# Substitutions in a minibinder against a bacterial 4Fe-4S dicluster domain-containing protein

Target sequence: MEQLKQQTRERRRAKGRPVIDAELCKGCELCVSACPERVLTMAEATNSQGVHVAQIDPEGVCTACKACALICPDCAIEIYRFETGE

Starting minibinder: QSFRYEILRYKREARRILREMKRQGLRRLAYGLQDRASALMMYGFRDRRAAELYYREMRRFIRDNRRYFSPELVRRMERLADDAYRFLRQQ

Predicted structure:
Amino acid sequence: MEQLKQQTRERRRAKGRPVIDAELCKGCELCVSACPERVLTMAEATNSQGVHVAQIDPEGVCTACKACALICPDCAIEIYRFETGE
Amino acid sequence: QSFRYEILRYKREARRILREMKRQGLRRLAYGLQDRASALMMYGFRDRRAAELYYREMRRFIRDNRRYFSPELVRRMERLADDAYRFLRQQ
Repeated sequence: MEQLKQQTRERRRAKGRPVIDAELCKGCELCVSACPERVLTMAEATNSQGVHVAQIDPEGVCTACKACALICPDCAIEIYRFETGE
Repeated sequence: QSFRYEILRYKREARRILREMKRQGLRRLAYGLQDRASALMMYGFRDRRAAELYYREMRRFIRDNRRYFSPELVRRMERLADDAYRFLRQQ
């Protein structure tokens, strides 16, 4: 138990999280290729339009670089930057 | 101010407008606006003729469908298009 807690505390923390609007995404996969940390994948399930939507790996370490939001041609991605705990 | 900032600001406002249209039951029209907003920024970047073409197409879409939108929503859509075109002309 203690060793697992120590390993978890030493993991790099994500600095933000991309949020994809499932109804705006058209499944082009450009954001997956654009992410330098490779935290994005395409879902196996489809949305109401039959599209495999981009999603974040919940364990991914996003740096909030905003490359995915910048490249998305469908305006479907927003980056939420986590506040620093001062 | 910066190139990246202006693109992200544009996409954030576009997303907010599209979400509002979907909340109002205007999903089909939201897809129409989405396609035109995307084309303007994508093809209008560093191509002044494309920027003007897609700007006019986006303005035409808003005008032709204005009866479905509140006056406030129309103003937001028009401002979105105008701000994007102004930015693209400077590139």

All structures and outcomes described here came from computational prediction and may not reflect real binding.

## 1. Arg4Met

Arg4, in the binder's first helix, hydrogen-bonded to the backbone of target Cys65 and lay against target Leu70. With methionine there, predicted affinity rose above that of the starting design. Met4 kept only the Leu70 contact, and binder Gln34 lost its side-chain contact with target Leu24. A nonpolar side chain probably suited Leu70 well enough to outweigh the lost hydrogen bond. This variant became the working design.

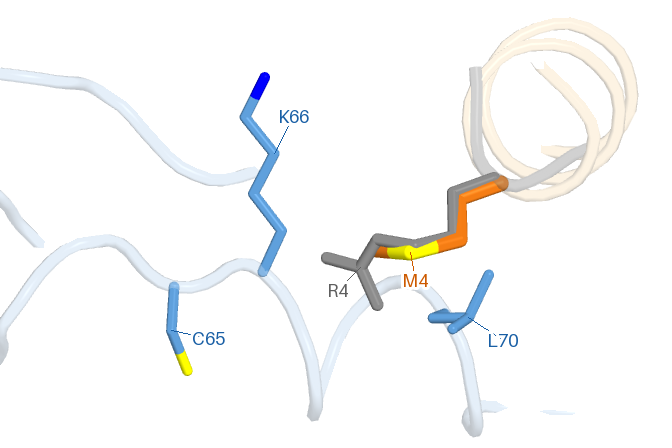
Arg4Met near target Cys65, Lys66 and Leu70, with the old side chain gray, the new one orange and target residues blue. Dashes in these pictures mark polar contacts in a single prediction; the text counts only contacts that most of the models share.

## 2. Tyr31Arg/Met42Leu/Arg89Gln

In the binder's second helix, Tyr31 rested against and hydrogen-bonded to target Gln49, and Met42 touched target Pro73. Arg89, in the fourth helix, had no persistent partner. After these substitutions, the binder was predicted to hold the target more loosely than the working design did, and they were discarded. Arg31 kept the hydrogen bond but brought positive charge near target Lys26, while neither Leu42 nor Gln89 made steady contact. Repulsion and lost packing may both have contributed.

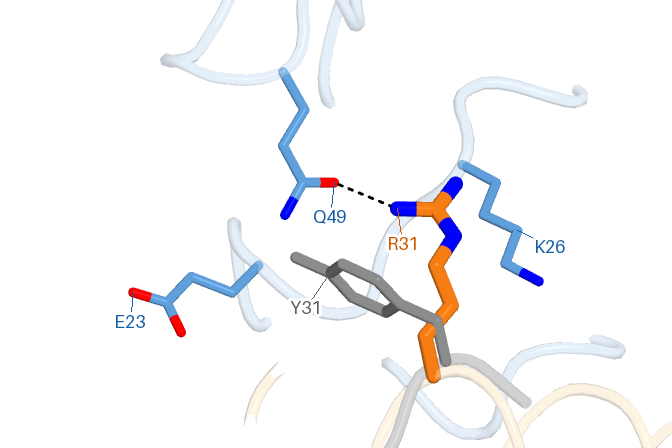
Tyr31Arg with target Glu23, Lys26 and Gln49.

## 3. Ile7Met/Lys11Leu/Ser38Arg

Binder Ile7 touched target Leu70. Binder Lys11 hydrogen-bonded to the target backbone at Leu70 and Cys72 and lay along Cys75, and binder Ser38 hydrogen-bonded to the backbone of target Pro73. With all three replaced, predicted engagement was far worse, and the variant was dropped. It could not be placed reliably on the target. Leucine cannot reproduce lysine's hydrogen bonds, a plausible cause, although this round did not separate the substitutions.

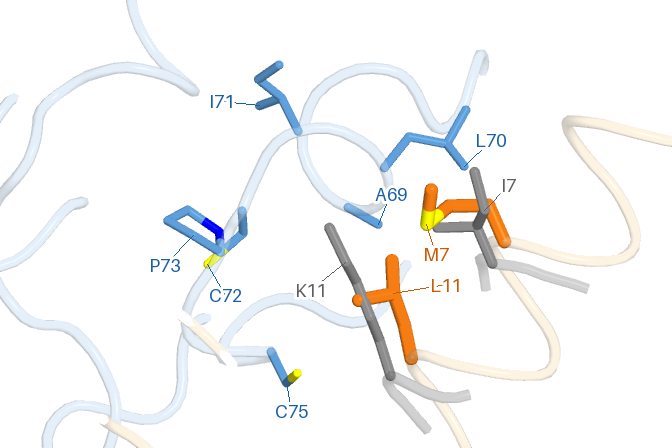
Lys11Leu and Ile7Met beside target Ala69 to Pro73 and Cys75.

## 4. Leu8Val

Leu8, in the binder's first helix, nestled against target Lys66, Ala69 and Leu70. Relative to the working design, valine appeared to strongly disfavor the modelled complex, and leucine was kept. No dependable binding arrangement emerged. The patch may require leucine's particular shape, as valine is shorter and branches closer to the backbone.

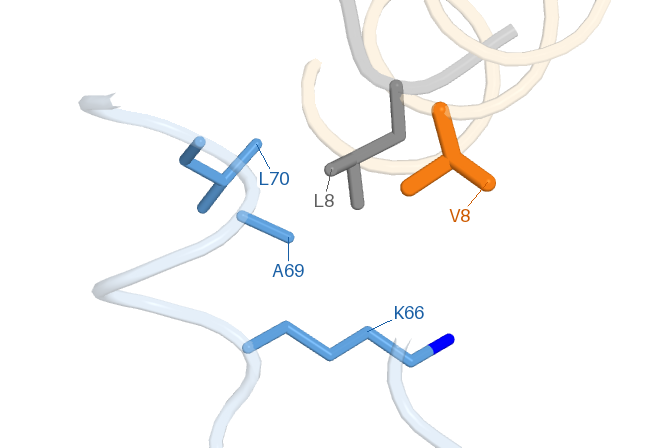
Leu8Val with target Lys66, Ala69 and Leu70.

## 5. Asp35Asn

Asp35, in the binder's second helix, formed a salt bridge with target Lys26. The substitution sharply lowered predicted affinity and was not adopted. Asn35 still hydrogen-bonded to Lys26. Since the two side chains are similar in shape, the result suggested that negative charge mattered here, at least in this working design.

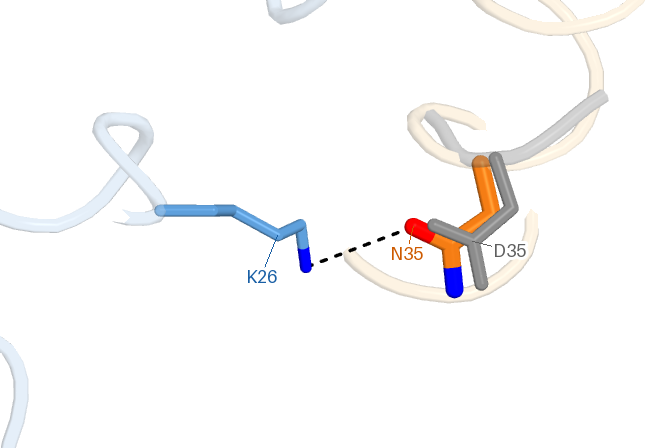
Asp35Asn with target Lys26.

## 6. Lys11Phe

Binder Lys11 reached the backbone of target Leu70 and Cys72 and ran alongside Cys75. After its replacement by phenylalanine, the binder was expected to hold on much more loosely, so lysine stayed. The model found no reliable placement. A bulky ring without a hydrogen-bond donor was probably a poor match for backbone carbonyls that had received an amino group.

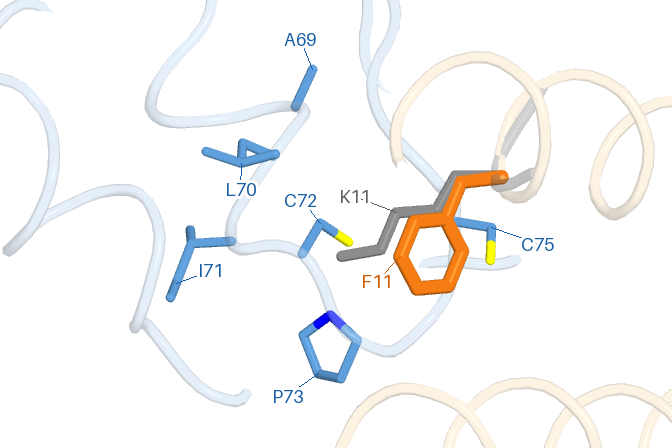
Lys11Phe, overlaid on the earlier design's pose, with target Ala69 to Pro73 and Cys75.

## 7. Arg15Gln

Arg15, in the binder's first helix, lay against target Leu24, Ala76 and Glu78, hydrogen-bonded to the backbone of Cys75 and Ile77, and formed a salt bridge with Glu78. With glutamine in place, modelled engagement was far poorer, and the variant was rejected. Gln15 made only backbone hydrogen bonds, to target Cys75 and Ala76. Both the salt bridge and the packing were gone, and the shorter polar side chain may have covered this surface inadequately.

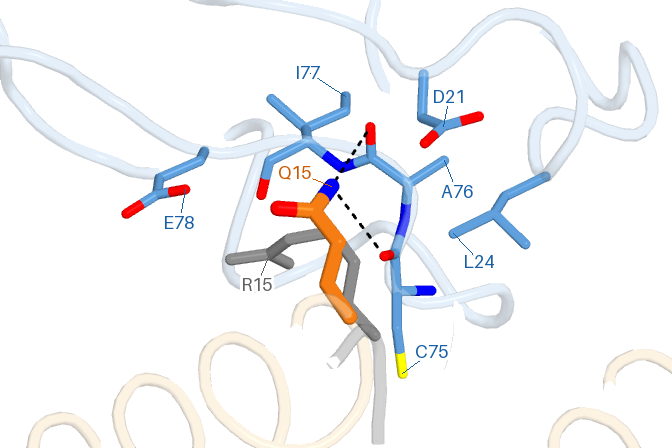
Arg15Gln with target Asp21, Leu24 and Cys75 to Glu78.

## 8. Lys11Asn

This round returned to binder Lys11, the partner of target Leu70, Cys72 and Cys75. Asparagine was predicted to strongly disfavor complex formation and was not retained. The binder's position was again uncertain. Asparagine can donate hydrogen bonds, so polarity alone seemed insufficient, and lysine's reach, its charge or both were probably needed.

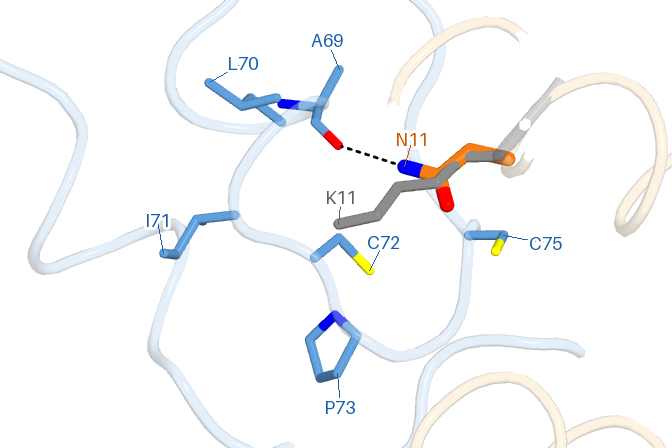
Lys11Asn with target Ala69 to Pro73 and Cys75.

## 9. Leu8Met

Methionine replaced binder Leu8 against target Lys66, Ala69 and Leu70. Computed affinity fell far below that of the working design, which was left unchanged. Met8 touched the same residues, so the contacts did not explain the loss. Together with the valine result, this suggested a preference for leucine's shape beyond simple hydrophobicity.

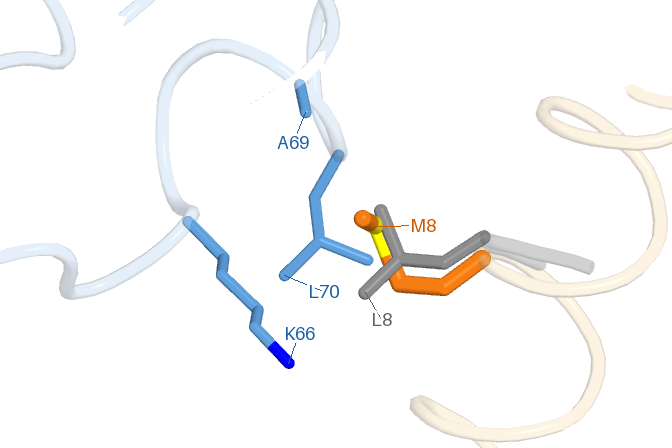
Leu8Met with target Lys66, Ala69 and Leu70.

## 10. Ser38Arg

Ser38, in the binder's second helix, hydrogen-bonded to the backbone of target Pro73. After substitution with arginine alone, the binder was predicted to grip more tightly, and this became the working design. Arg38 lay against Pro73 and formed a salt bridge with target Asp74, which probably explained the gain. Binder Lys22 also gained contact with target Leu24, while the bridge from binder Asp35 to target Lys26 disappeared and so seemed dispensable in this setting. The loss in round 3 now pointed toward Ile7Met or Lys11Leu.

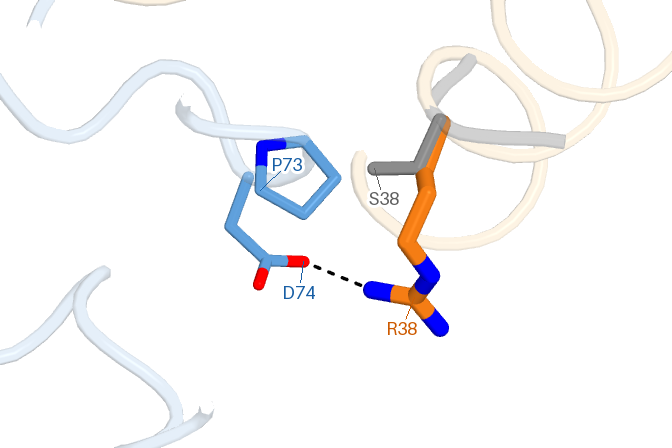
Ser38Arg with target Pro73 and Asp74.

## 11. Met41Leu

Met41, in the binder's second helix, had no lasting contact with the target. With leucine in place, predicted engagement was worse, and methionine was kept. Leu41 made no steady contact either, but binder Arg15 lost its packing against target Cys75, and binder Lys22 lost its contacts with target Glu23 and Leu24. The effect may have been indirect, through a shift in the binder's helices.

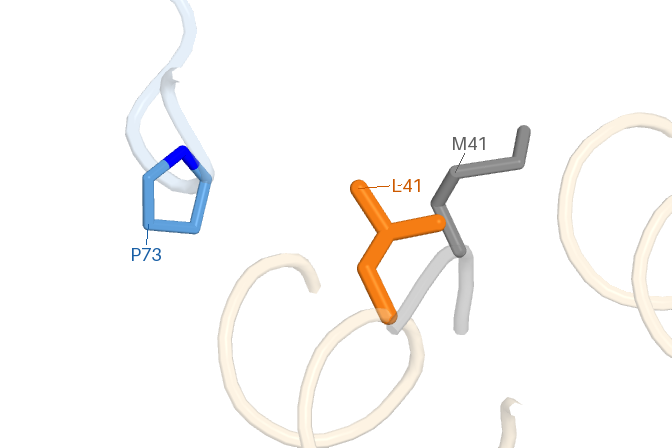
Met41Leu with target Pro73.

## 12. Leu8Pro/Lys11Tyr/Arg38Lys

Binder Leu8 touched target Lys66, Ala69 and Leu70; binder Lys11 met Leu70, Cys72 and Cys75; and binder Arg38 engaged Pro73 and Asp74. The combination seemed to strongly disfavor the predicted complex and was discarded. No trustworthy arrangement was obtained. Proline tends to disrupt helices, and positions 8 and 11 had already been sensitive to single substitutions, so nothing could be concluded about Lys38.

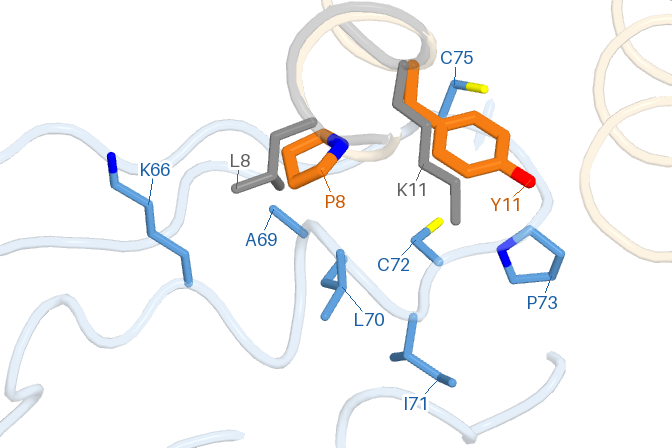
Lys11Tyr and Leu8Pro, overlaid on the earlier design's pose, with target Lys66, Ala69 to Pro73 and Cys75.

## 13. Ile7Met/Gln34Met/Met42Val

Binder Ile7 touched target Leu70, and binder Met42 touched target Pro73. Gln34, in the binder's second helix, hydrogen-bonded to the backbone of target Leu24 and Asp74 and rested against Asp74. Predicted affinity dropped steeply, and none of the substitutions was carried forward. The binder's placement was unresolved. Removing the Gln34 amide was one possible cause, but the other changes could also have contributed.

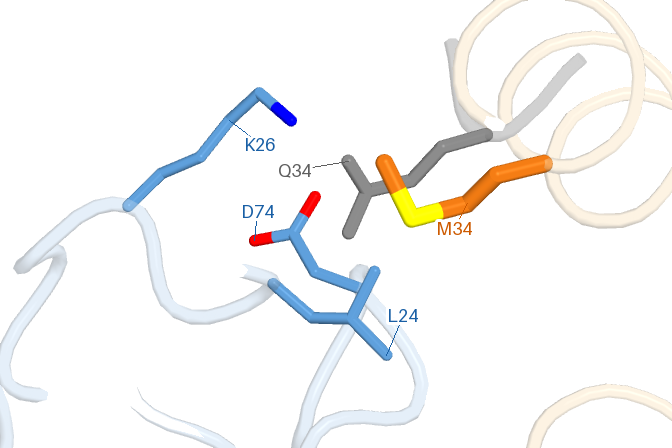
Gln34Met with target Leu24, Lys26 and Asp74.

## 14. Arg36Ile

Arg36, in the binder's second helix, had no consistent target partner. After its replacement by isoleucine, the modelled hold was looser, and arginine was retained. Ile36 also stayed clear of the target. Binder Arg19 gained a salt bridge with target Glu78, while binder Lys22 lost contact with target Leu24. These shifts did not clearly explain the outcome, though isoleucine's lower helix propensity may have played a part.

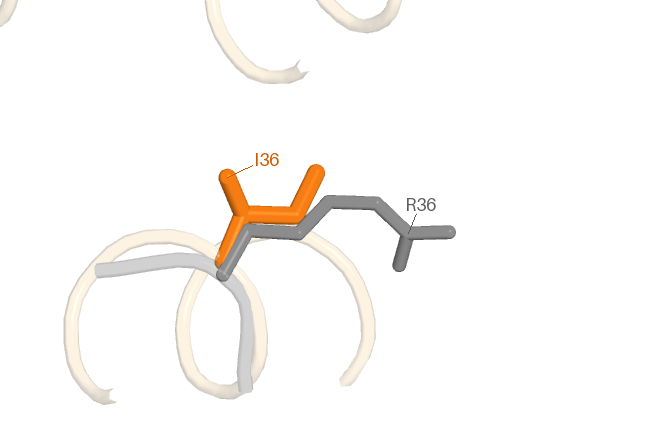
Arg36Ile, with no target residue near enough to be drawn.

## 15. Tyr10Phe

Tyr10, in the binder's first helix, made no steady target contact. With phenylalanine in place, the target was predicted to be engaged about as well as before, and the working design kept tyrosine. Phe10 likewise had no regular partner, suggesting that the hydroxyl contributed little.

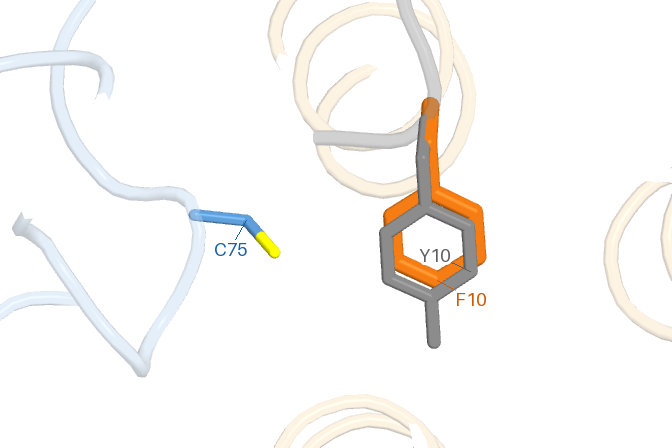
Tyr10Phe with target Cys75.

## 16. Lys22Leu/Arg27Ser/Arg48Pro

Lys22, in the binder's first helix, formed a salt bridge with target Asp21 and touched Glu23 and Leu24. Binder Arg27, in the second helix, only grazed target Glu23, and binder Arg48, in the third, had no steady partner. Together the substitutions appeared to favor the modelled complex, and all entered the working design. Leu22 kept only the Leu24 contact, Ser27 and Pro48 made no lasting ones, and binder Met42 lost contact with target Pro73. A nonpolar pairing with Leu24 may have helped, as may changes to the binder's own fold, but no substitution was tested alone.

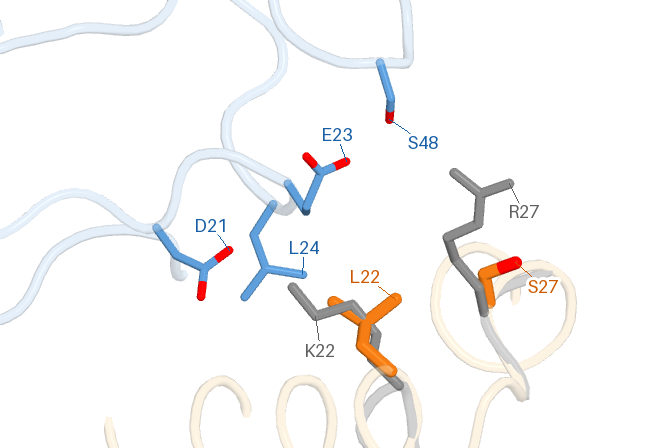
Lys22Leu and Arg27Ser with target Asp21, Glu23, Leu24 and Ser48.

## 17. Gln34Val

Binder Gln34 linked the backbones of target Leu24 and Asp74 through hydrogen bonds and also lay against Asp74. Valine greatly lowered predicted affinity and was rejected. The complex could not be modelled with confidence. Like methionine in round 13, valine lacks an amide, which supported the inference that these hydrogen bonds helped position the second helix.

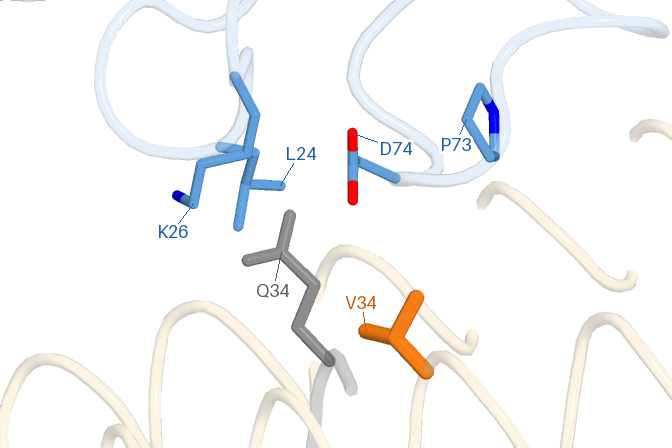
Gln34Val with target Leu24, Lys26, Pro73 and Asp74.

## 18. Arg15Leu

Binder Arg15 now lay along target Cys75 to Glu78, hydrogen-bonding to the Ile77 backbone and pairing with the Glu78 charge. After substitution with leucine, the binder was predicted to hold on about as tightly, and arginine was kept. Leu15 stayed in contact with target Ala76 and Glu78, while binder Arg19 gained a salt bridge to Glu78. Preserved packing, which glutamine had lost, and this neighboring charge may have compensated for the missing arginine.

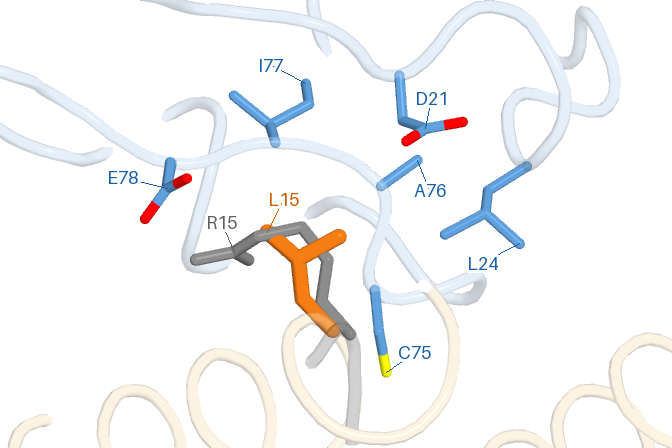
Arg15Leu with target Asp21, Leu24 and Cys75 to Glu78.

## Final design and target preferences

The best design was that of round 16, carrying Arg4Met/Lys22Leu/Arg27Ser/Ser38Arg/Arg48Pro. It had a confidently modelled interface and was predicted to bind far better than the starting design.

Final sequence: QSFMYEILRYKREARRILREMLRQGLSRLAYGLQDRARALMMYGFRDPRAAELYYREMRRFIRDNRRYFSPELVRRMERLADDAYRFLRQQ

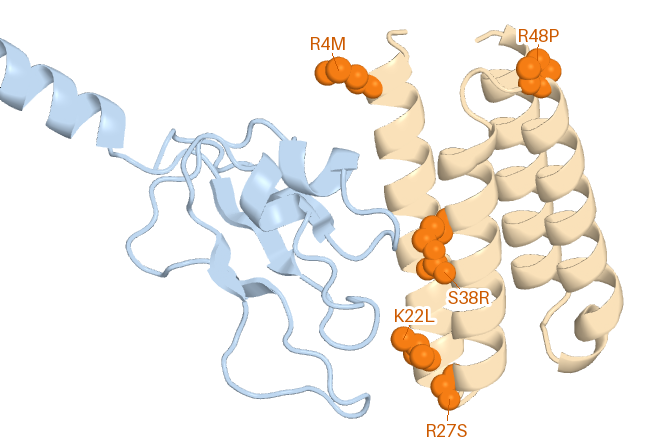
The final complex, with the target pale blue, the binder pale orange and side chains that differ from the start as orange spheres.

The predictions favored nonpolar cover for target Leu70, supplied by binder Met4, Ile7 and especially Leu8, and were compatible with similar cover for target Leu24 from binder Leu18 and Leu22. They favored long hydrogen-bond donors toward the target backbone: binder Lys11 for Leu70 and Cys72, and binder Gln34 for Leu24 and Asp74. Arginine was preferred to serine at binder position 38, beside target Pro73 and Asp74. Position 15 accepted arginine or leucine against target Ala76 and Glu78, with binder Arg16 and Arg19 supplying further charge partners for target Glu78 and Asp21 in the final design.

The predictions argued against replacing binder Leu8, Lys11 or Gln34, against glutamine at position 15 and, in the setting tested, against neutralizing Asp35. More tentatively, they disfavored positive charge near target Lys26. Even binder Arg36 and Met41, which made no steady target contact, were better left unchanged than given the substitutions tried.